Client: The target is a DUF6966 domain-containing protein from Cysteiniphilum marinum: MKLNIEQISILESYIHEIIKLLKKYNEYNYLIVFDKAIQSEINIDTISNILSLYWGGMASFNDLILQNNYSMDKEDNNKLSSLRSSIYNICCTLISKS

The starting design is a 90-residue minibinder: MEELLRRILKARKVQRNLAFSGRASDRDFAEVAEELARIARELYAEGLISEEEAESVLSNLEAFARGDPEGLPRAIRQFVEIAFELFDML

Here is the predicted structure of the unmutated complex.
């Protein structure tokens, strides 16, 4: 089953941006998933692995706060929130149309 | 208020480390829940969250203590929101 190439390109762009943020804050547990996602052709397994981060358990990506010690950057956390939502939505779209 | 924010961020970091360790016990997570409950009560006592917010957070933490595994994730999400609200006040 072939995935939409334009949407894959958009997803790759979002992944590159979120990798920059996660590297800045040393969030390695989430970073490794996104690094793996861009190492090869994005397929259904890639998208499933990304979506697994959004599971609502104790380590949910949705609950991540970017912080240095006990301080936070509002702009970086707003950017994280936007990227997190965009990645989720496009992954869901890709799966629904596949 | 700054000290309460620091405690939230510290508890949040501990919780994340436990969730990723693969060796965390139920007791480890219970200790995080107990600290969050103390923070919620102090936030209310200082007027930083409403009675409604405090009751909701504490209800989720009590549900976790009674064996509802979703109680702690719900409380964590609430504390993420509180952390941002406190940060905006600074």
């Amino acid at each position: 089953m072939k995935l939409n190439i334009e949407q894959i390109s958009i997803l790759e762009s979002y992944i590159h941006e979120i990798i920059k943020l996660l590297k800045k804050y040393n969030e390695y547990n989430y970073l490794i998933v996104f690094d793996k996602a861009i190492q090869s052709e994005i397929n259904i397994d890639t998208i499933s692995n990304i979506l697994s981060l959004y599971w609502g358990g104790m380590a949910s990506f949705n609950d991540l706060i970017l912080q240095n010690n006990y301080s936070m950057d509002k702009e970086d956390n707003n950017k994280l929130s936007s990227l997190r939502s965009s990645i989720y939505n496009i992954c869901c779209t890709l799966i629904s149309k596949s | 208020m700054e000290e309460l924010l620091r405690r939230i961020l510290k508890a949040r970091k501990v919780q994340r480390n436990l969730a990723f360790s693969g060796r965390a016990s139920d007791r480890d997570f219970a200790e995080v829940a107990e600290e969050l409950a103390r923070i919620a009560r102090e936030l209310y006592a200082e007027g930083l969250i409403s009675e409604e917010e405090a009751e909701s957070v504490l209800s989720n933490l009590e549900a976790f203590a009674r064996g509802d595994p979703e109680g702690l994730p719900r409380a964590i999400r609430q504390f993420v929101e509180i952390a941002f609200e406190l940060f905006d006040m600074l």

Where is the site?

Consultant: It centers on a largely loop-like target stretch including Gly57, Met58, Ala59, Ile65, Gln67, Tyr70 and Met72. The target's Glu27 and helical Asn29, Tyr30, Asp63, Lys74 and Asn77 also contribute. Every structure and binding effect we discuss is computed, not measured.

Client: What does Q15H+F84A do to the binder?

Consultant: The starting design has no reliable placement on the target, so the contacts of Gln15 and Phe84 are unknown. This design ranks worse than the parent sequence, meaning the best so far. Its placement is also uncertain, leaving no structural explanation.

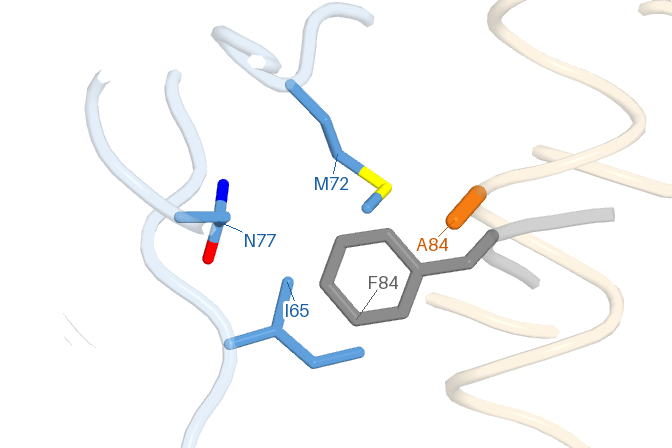
F84A near target Ile65, Met72 and Asn77, with the old side chain gray, the new one orange and target residues blue. Dashes in these pictures mark polar contacts in a single prediction; the text counts only contacts that most of the models share.

Client: And L9Q+R16K?

Consultant: Leu9 and Arg16 sit in binder helix 1, with unknown partners. The pair scores below the parent sequence, again without a trustworthy binding geometry to interpret.

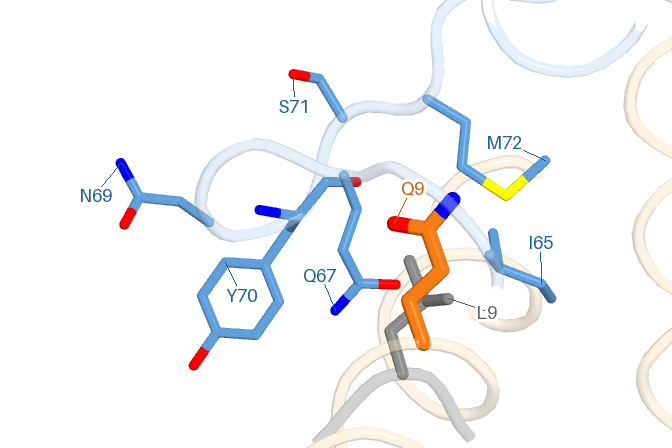
L9Q near target Ile65, Gln67, Tyr70 and Met72.

Client: What about Q15Y alone?

Consultant: This replaces a helix 1 amide, its contacts undefined, with an aromatic ring. It is expected to reduce affinity, though the modelled complex is too uncertain to say why.

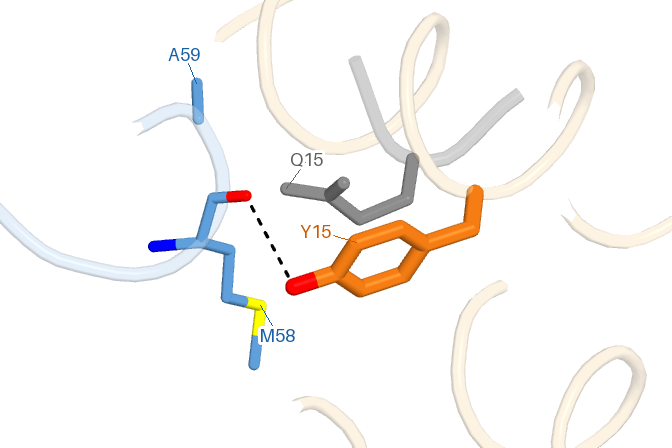
Q15Y beside target Met58 and Ala59.

Client: How does R12Q+Y44A fare?

Consultant: Binder Arg12 is in helix 1 and Tyr44 in helix 2, neither with assignable contacts. The design ranks far better and becomes the parent sequence. The binder now has a credible placement, with Gln12 hydrogen-bonding to the backbone of target Asp63, while Ala44 makes no consistent contact. A compact amide may fit there better than arginine, but neither substitution is isolated.

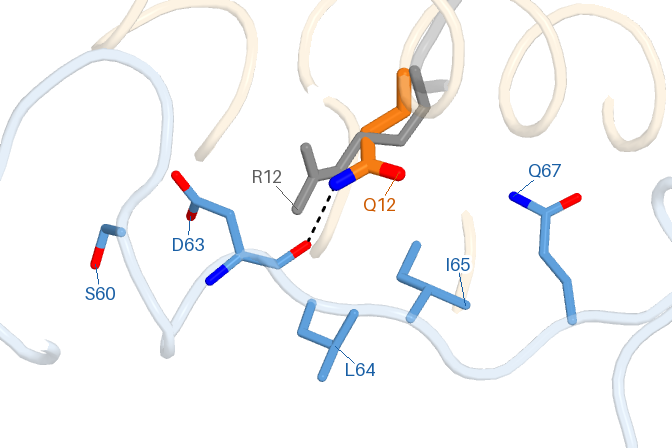
R12Q near target Ser60, Asp63, Ile65 and Gln67.

Client: What happens with L9F+A19V?

Consultant: Binder Leu9 rests against target Ile65, Tyr70 and Met72, its backbone hydrogen-bonded to Gln67, and binder Ala19 meets target Met58. The pair is predicted to destabilize the complex greatly. Phe9 adds contact with target Ser71, and Val19 with target Ala59, but binder Arg16, Phe64 and Phe87 lose packing against target Tyr30, Met58 and Asp73, respectively. The added bulk may wedge the surfaces apart.

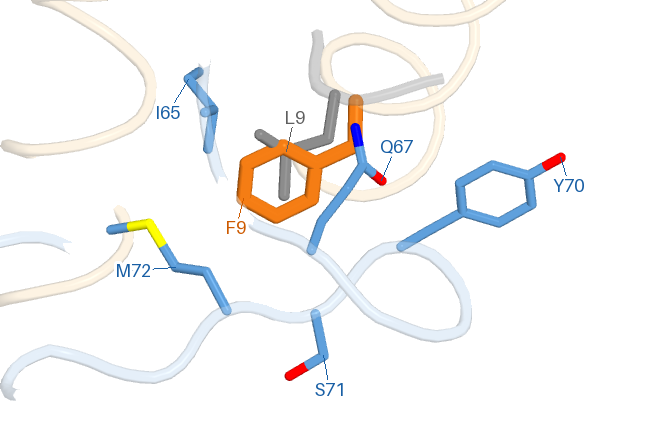
L9F among target Ile65, Gln67, Tyr70, Ser71 and Met72.

Client: And P69R?

Consultant: Pro69, in binder helix 4, only grazes target Met58. The design scores above the parent sequence and replaces it. Arg69 is just as peripheral, so contacts do not explain the gain. Removing a proline may help the helix.

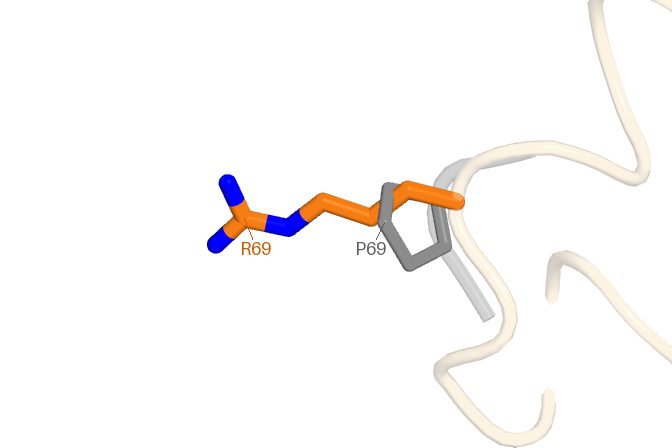
P69R, with no target residue close enough to draw.

Client: What of K13H+P73L?

Consultant: Binder Lys13 lightly brushes target Glu27 and Gln67, while binder Pro73 lies against target Gly57 and Met58. This ranks far worse. His13 meets target Tyr70 and Leu73 keeps proline's partners, but despite small gains elsewhere, binder Ile76 loses target Asp63. Leucine may crowd the loop, or the lysine's charge may matter.

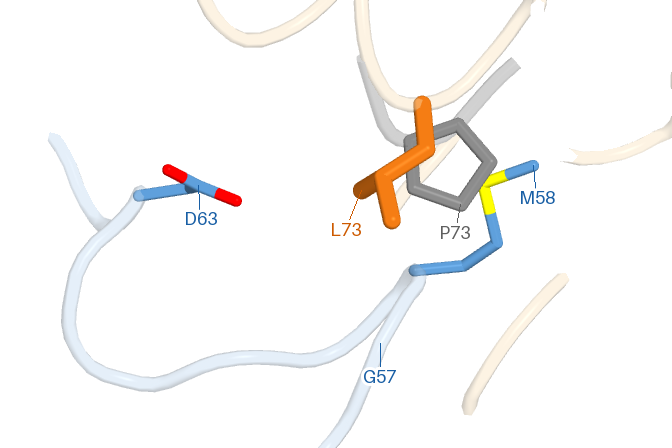
P73L near target Gly57, Met58 and Asp63.

Client: How about K10R+R69I?

Consultant: Binder Lys10 leans on target Tyr70, and binder Arg69 skims target Met58. Affinity is expected to fall. Both replacements keep the same contacts, which leaves the loss unexplained.

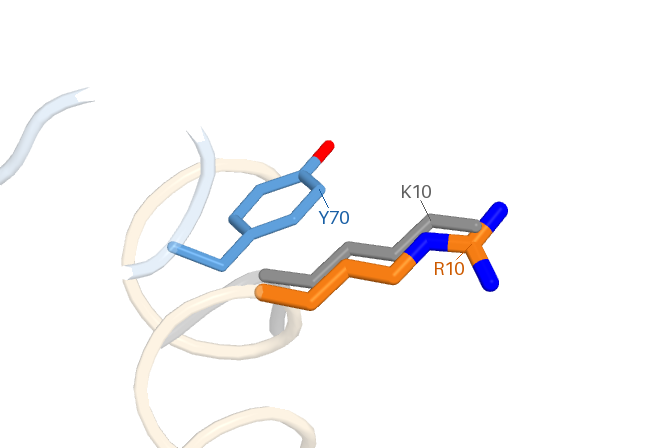
K10R beside target Tyr70.

Client: What does Q15H do by itself?

Consultant: Binder Gln15 now hydrogen-bonds to the backbone of target Met58. The substitution scores far below the parent sequence. His15 touches Met58 without that bond, and binder Leu72 loses its contact with the same methionine. The rigid ring probably follows this loop less well than a flexible amide.

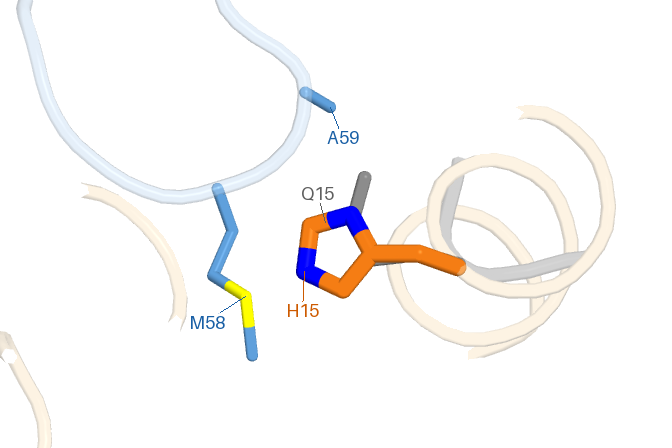
Q15H beside target Met58 and Ala59.

Client: And F20L+P73V?

Consultant: Binder Phe20 covers target Asn29, Tyr30 and Ala59, and binder Pro73 meets target Gly57 and Met58. Strong destabilization is predicted. Val73 keeps both partners, but Leu20 no longer reaches Tyr30. Among other shifts, binder Arg16 trades its salt bridge with target Glu27 for a hydrogen bond to target Tyr30. Lost aromatic packing is a plausible cause, though this pair alone cannot establish it.

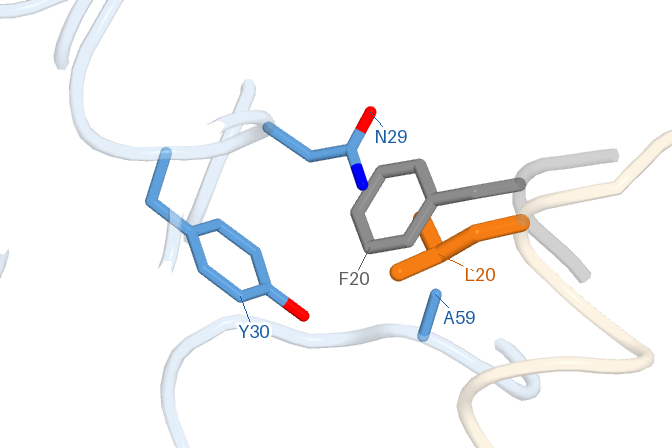
F20L near target Asn29, Tyr30 and Ala59.

Client: What about P73V alone?

Consultant: It replaces the same proline against target Gly57 and Met58. The design ranks about level with the parent sequence, which stays. Val73 preserves those contacts, although binder Arg16 and Phe84 lose packing with target Tyr30 and Ile65, respectively. Valine seems tolerated, pointing to F20L as the previous design's liability.

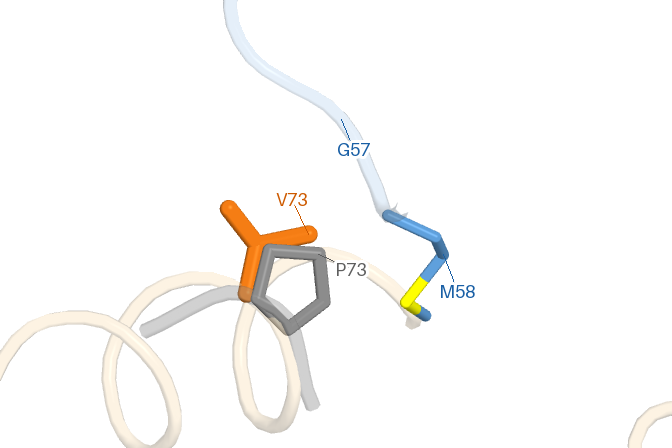
P73V beside target Gly57 and Met58.

Client: How does Q15E+F20W compare?

Consultant: Binder Gln15 bonds to the target Met58 backbone, and binder Phe20 spans target Asn29, Tyr30 and Ala59. The pair is expected to reduce affinity sharply. Trp20 retains those partners, while Glu15 touches Met58 without the hydrogen bond. Charged glutamate cannot donate to a backbone carbonyl, which may matter, but tryptophan's bulk could also contribute.

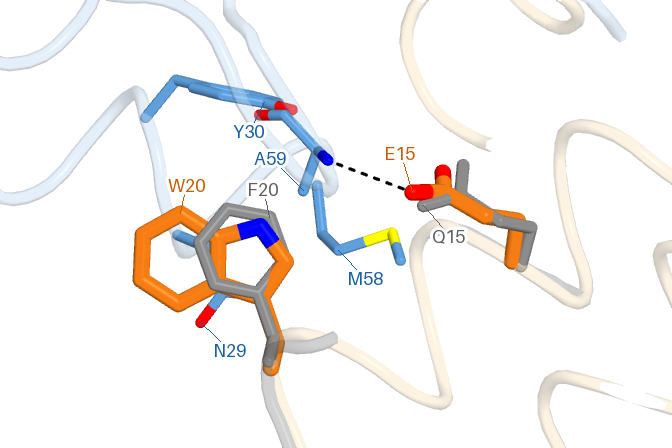
Q15E+F20W near target Asn29, Tyr30, Met58 and Ala59.

Client: And L9A+D88S?

Consultant: Binder Leu9 nestles among target Ile65, Tyr70 and Met72, and Asp88 in binder helix 4 forms a salt bridge with target Lys74. The design ranks far worse. It can no longer be placed reliably, so its contacts are unknown. Removing both a hydrophobic anchor and a charge pair may cost too much.

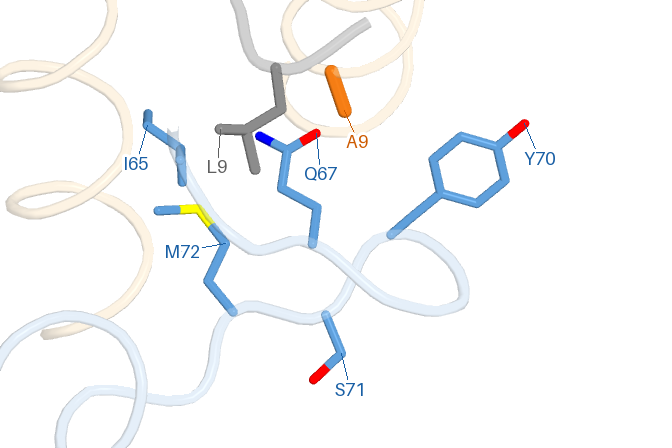
L9A near target Ile65, Gln67, Tyr70 and Met72.

Client: What comes of P73A+F84L?

Consultant: Binder Pro73 contacts target Gly57 and Met58, and binder Phe84 contacts target Ile65, Met72 and Asn77. This scores far below the parent sequence. Ala73 keeps only Gly57, Leu84 scarcely reaches Met72, and binder Gln12 loses its bond to target Asp63. The smaller side chains probably leave helix 4 underpacked against the target.

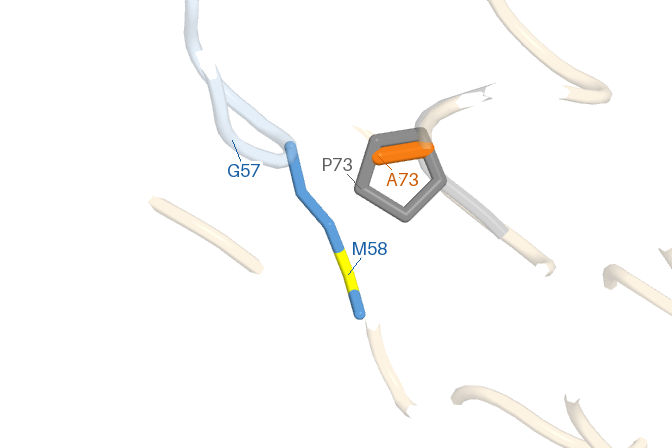
P73A beside target Gly57 and Met58.

Client: How about L9S+F87I?

Consultant: Binder Leu9 occupies the target's Ile65, Tyr70 and Met72 patch, while binder Phe87 lies along target Met72, Asp73 and Lys74. The substitutions are predicted to destabilize the complex. Ser9 touches only target Gln67 and Tyr70, and Ile87 only target Met72, which binder Leu5 and Ala83 now also reach. Polar serine probably suits that greasy patch poorly, though its effect is not isolated.

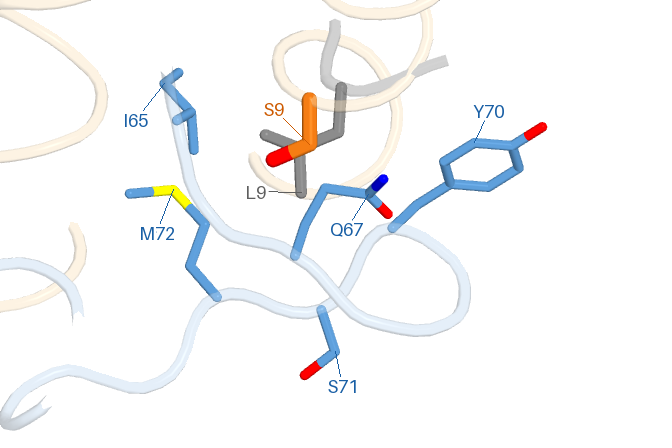
L9S among target Ile65, Gln67, Tyr70 and Met72.

Client: And P73V+F87V?

Consultant: Binder Pro73 sits on target Gly57 and Met58, and binder Phe87 on target Met72, Asp73 and Lys74. The pair is expected to enhance affinity and is carried forward. Val73 keeps its partners, and Val87 keeps Met72 and Lys74. Binder Gln12 and Lys13 engage target Gln67, although binder Arg16 loses its salt bridge to target Glu27. Since P73V alone is neutral, F87V likely supplies the gain, at least alongside Val73, perhaps by letting the helices settle differently.

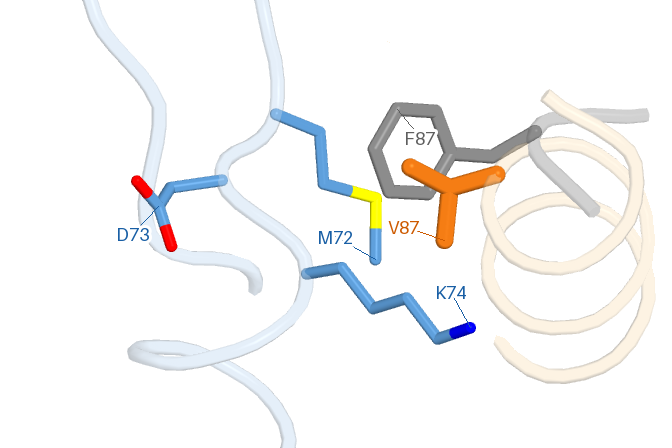
F87V near target Met72, Asp73 and Lys74.

Client: What does L9V+R16Q do?

Consultant: Binder Leu9 touches target Ile65, Tyr70, Ser71 and Met72, with a backbone bond to Gln67. Binder Arg16 hydrogen-bonds to target Tyr30 and the Ala59 and Ser60 backbones. The design ranks better and becomes the parent sequence. Val9 fits against target Ile65, Gln67, Tyr70 and Met72. Target Glu27 gains a hydrogen bond from Gln16 and a salt bridge from binder Lys13. That pairing may outweigh the lost hydrogen bonds, including binder Gln12's to target Gln67 and binder Gln15's to target Met58, but neither substitution earns separate credit.

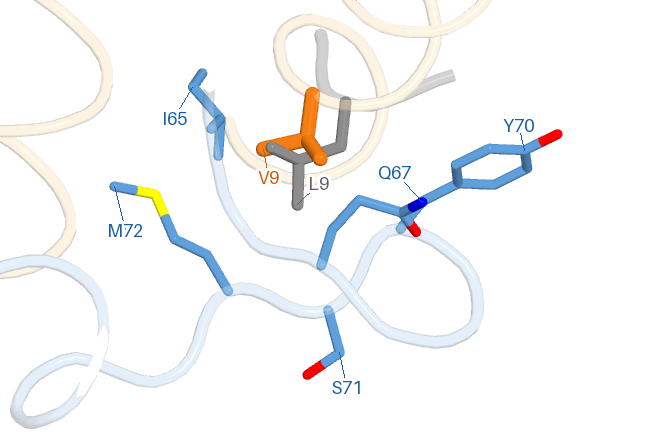
L9V among target Ile65, Gln67, Tyr70 and Met72.

Client: Which design is best overall?

Consultant: The one carrying L9V+R12Q+R16Q+Y44A+P69R+P73V+F87V, which ranks far better than the start and has a confidently predicted interface: MEELLRRIVKAQKVQQNLAFSGRASDRDFAEVAEELARIARELAAEGLISEEEAESVLSNLEAFARGDREGLVRAIRQFVEIAFELVDML

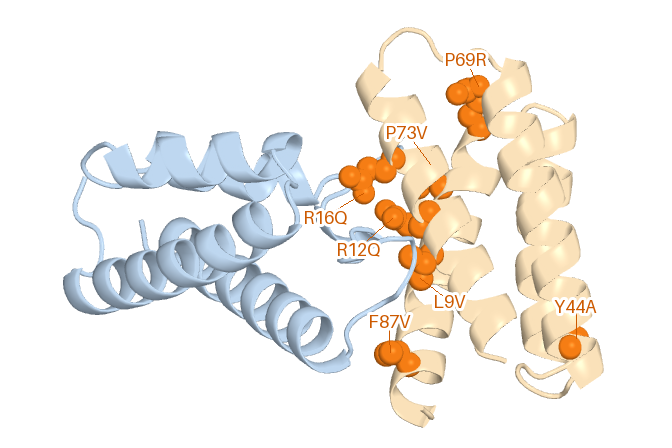
The final complex, with the target pale blue, the binder pale orange and side chains that differ from the start as orange spheres.

Client: So what does this target want from a binder?

Consultant: The predictions favor hydrophobic packing from binder helices 1 and 4, supported by polar contacts. The target's Ile65, Tyr70 and Met72 region suits valine or leucine at binder position 9, phenylalanine at 84 and valine at 87. Its Gly57 to Ala59 loop suits binder Gln15, Ala19 and valine or proline at 73, with binder Phe20 reaching target Tyr30. Target Asp63 takes a backbone hydrogen bond from binder Gln12 and a salt bridge from binder Arg77, while target Glu27 pairs with binder Lys13 and Gln16. Arginine is favored over proline at binder position 69 despite minimal contact.

The predictions argue against replacing binder Gln15, shrinking Phe20 or Phe84, or making position 9 tiny, polar or aromatic. Most of those warnings rest on paired substitutions, so the one about Gln15 is the firmest.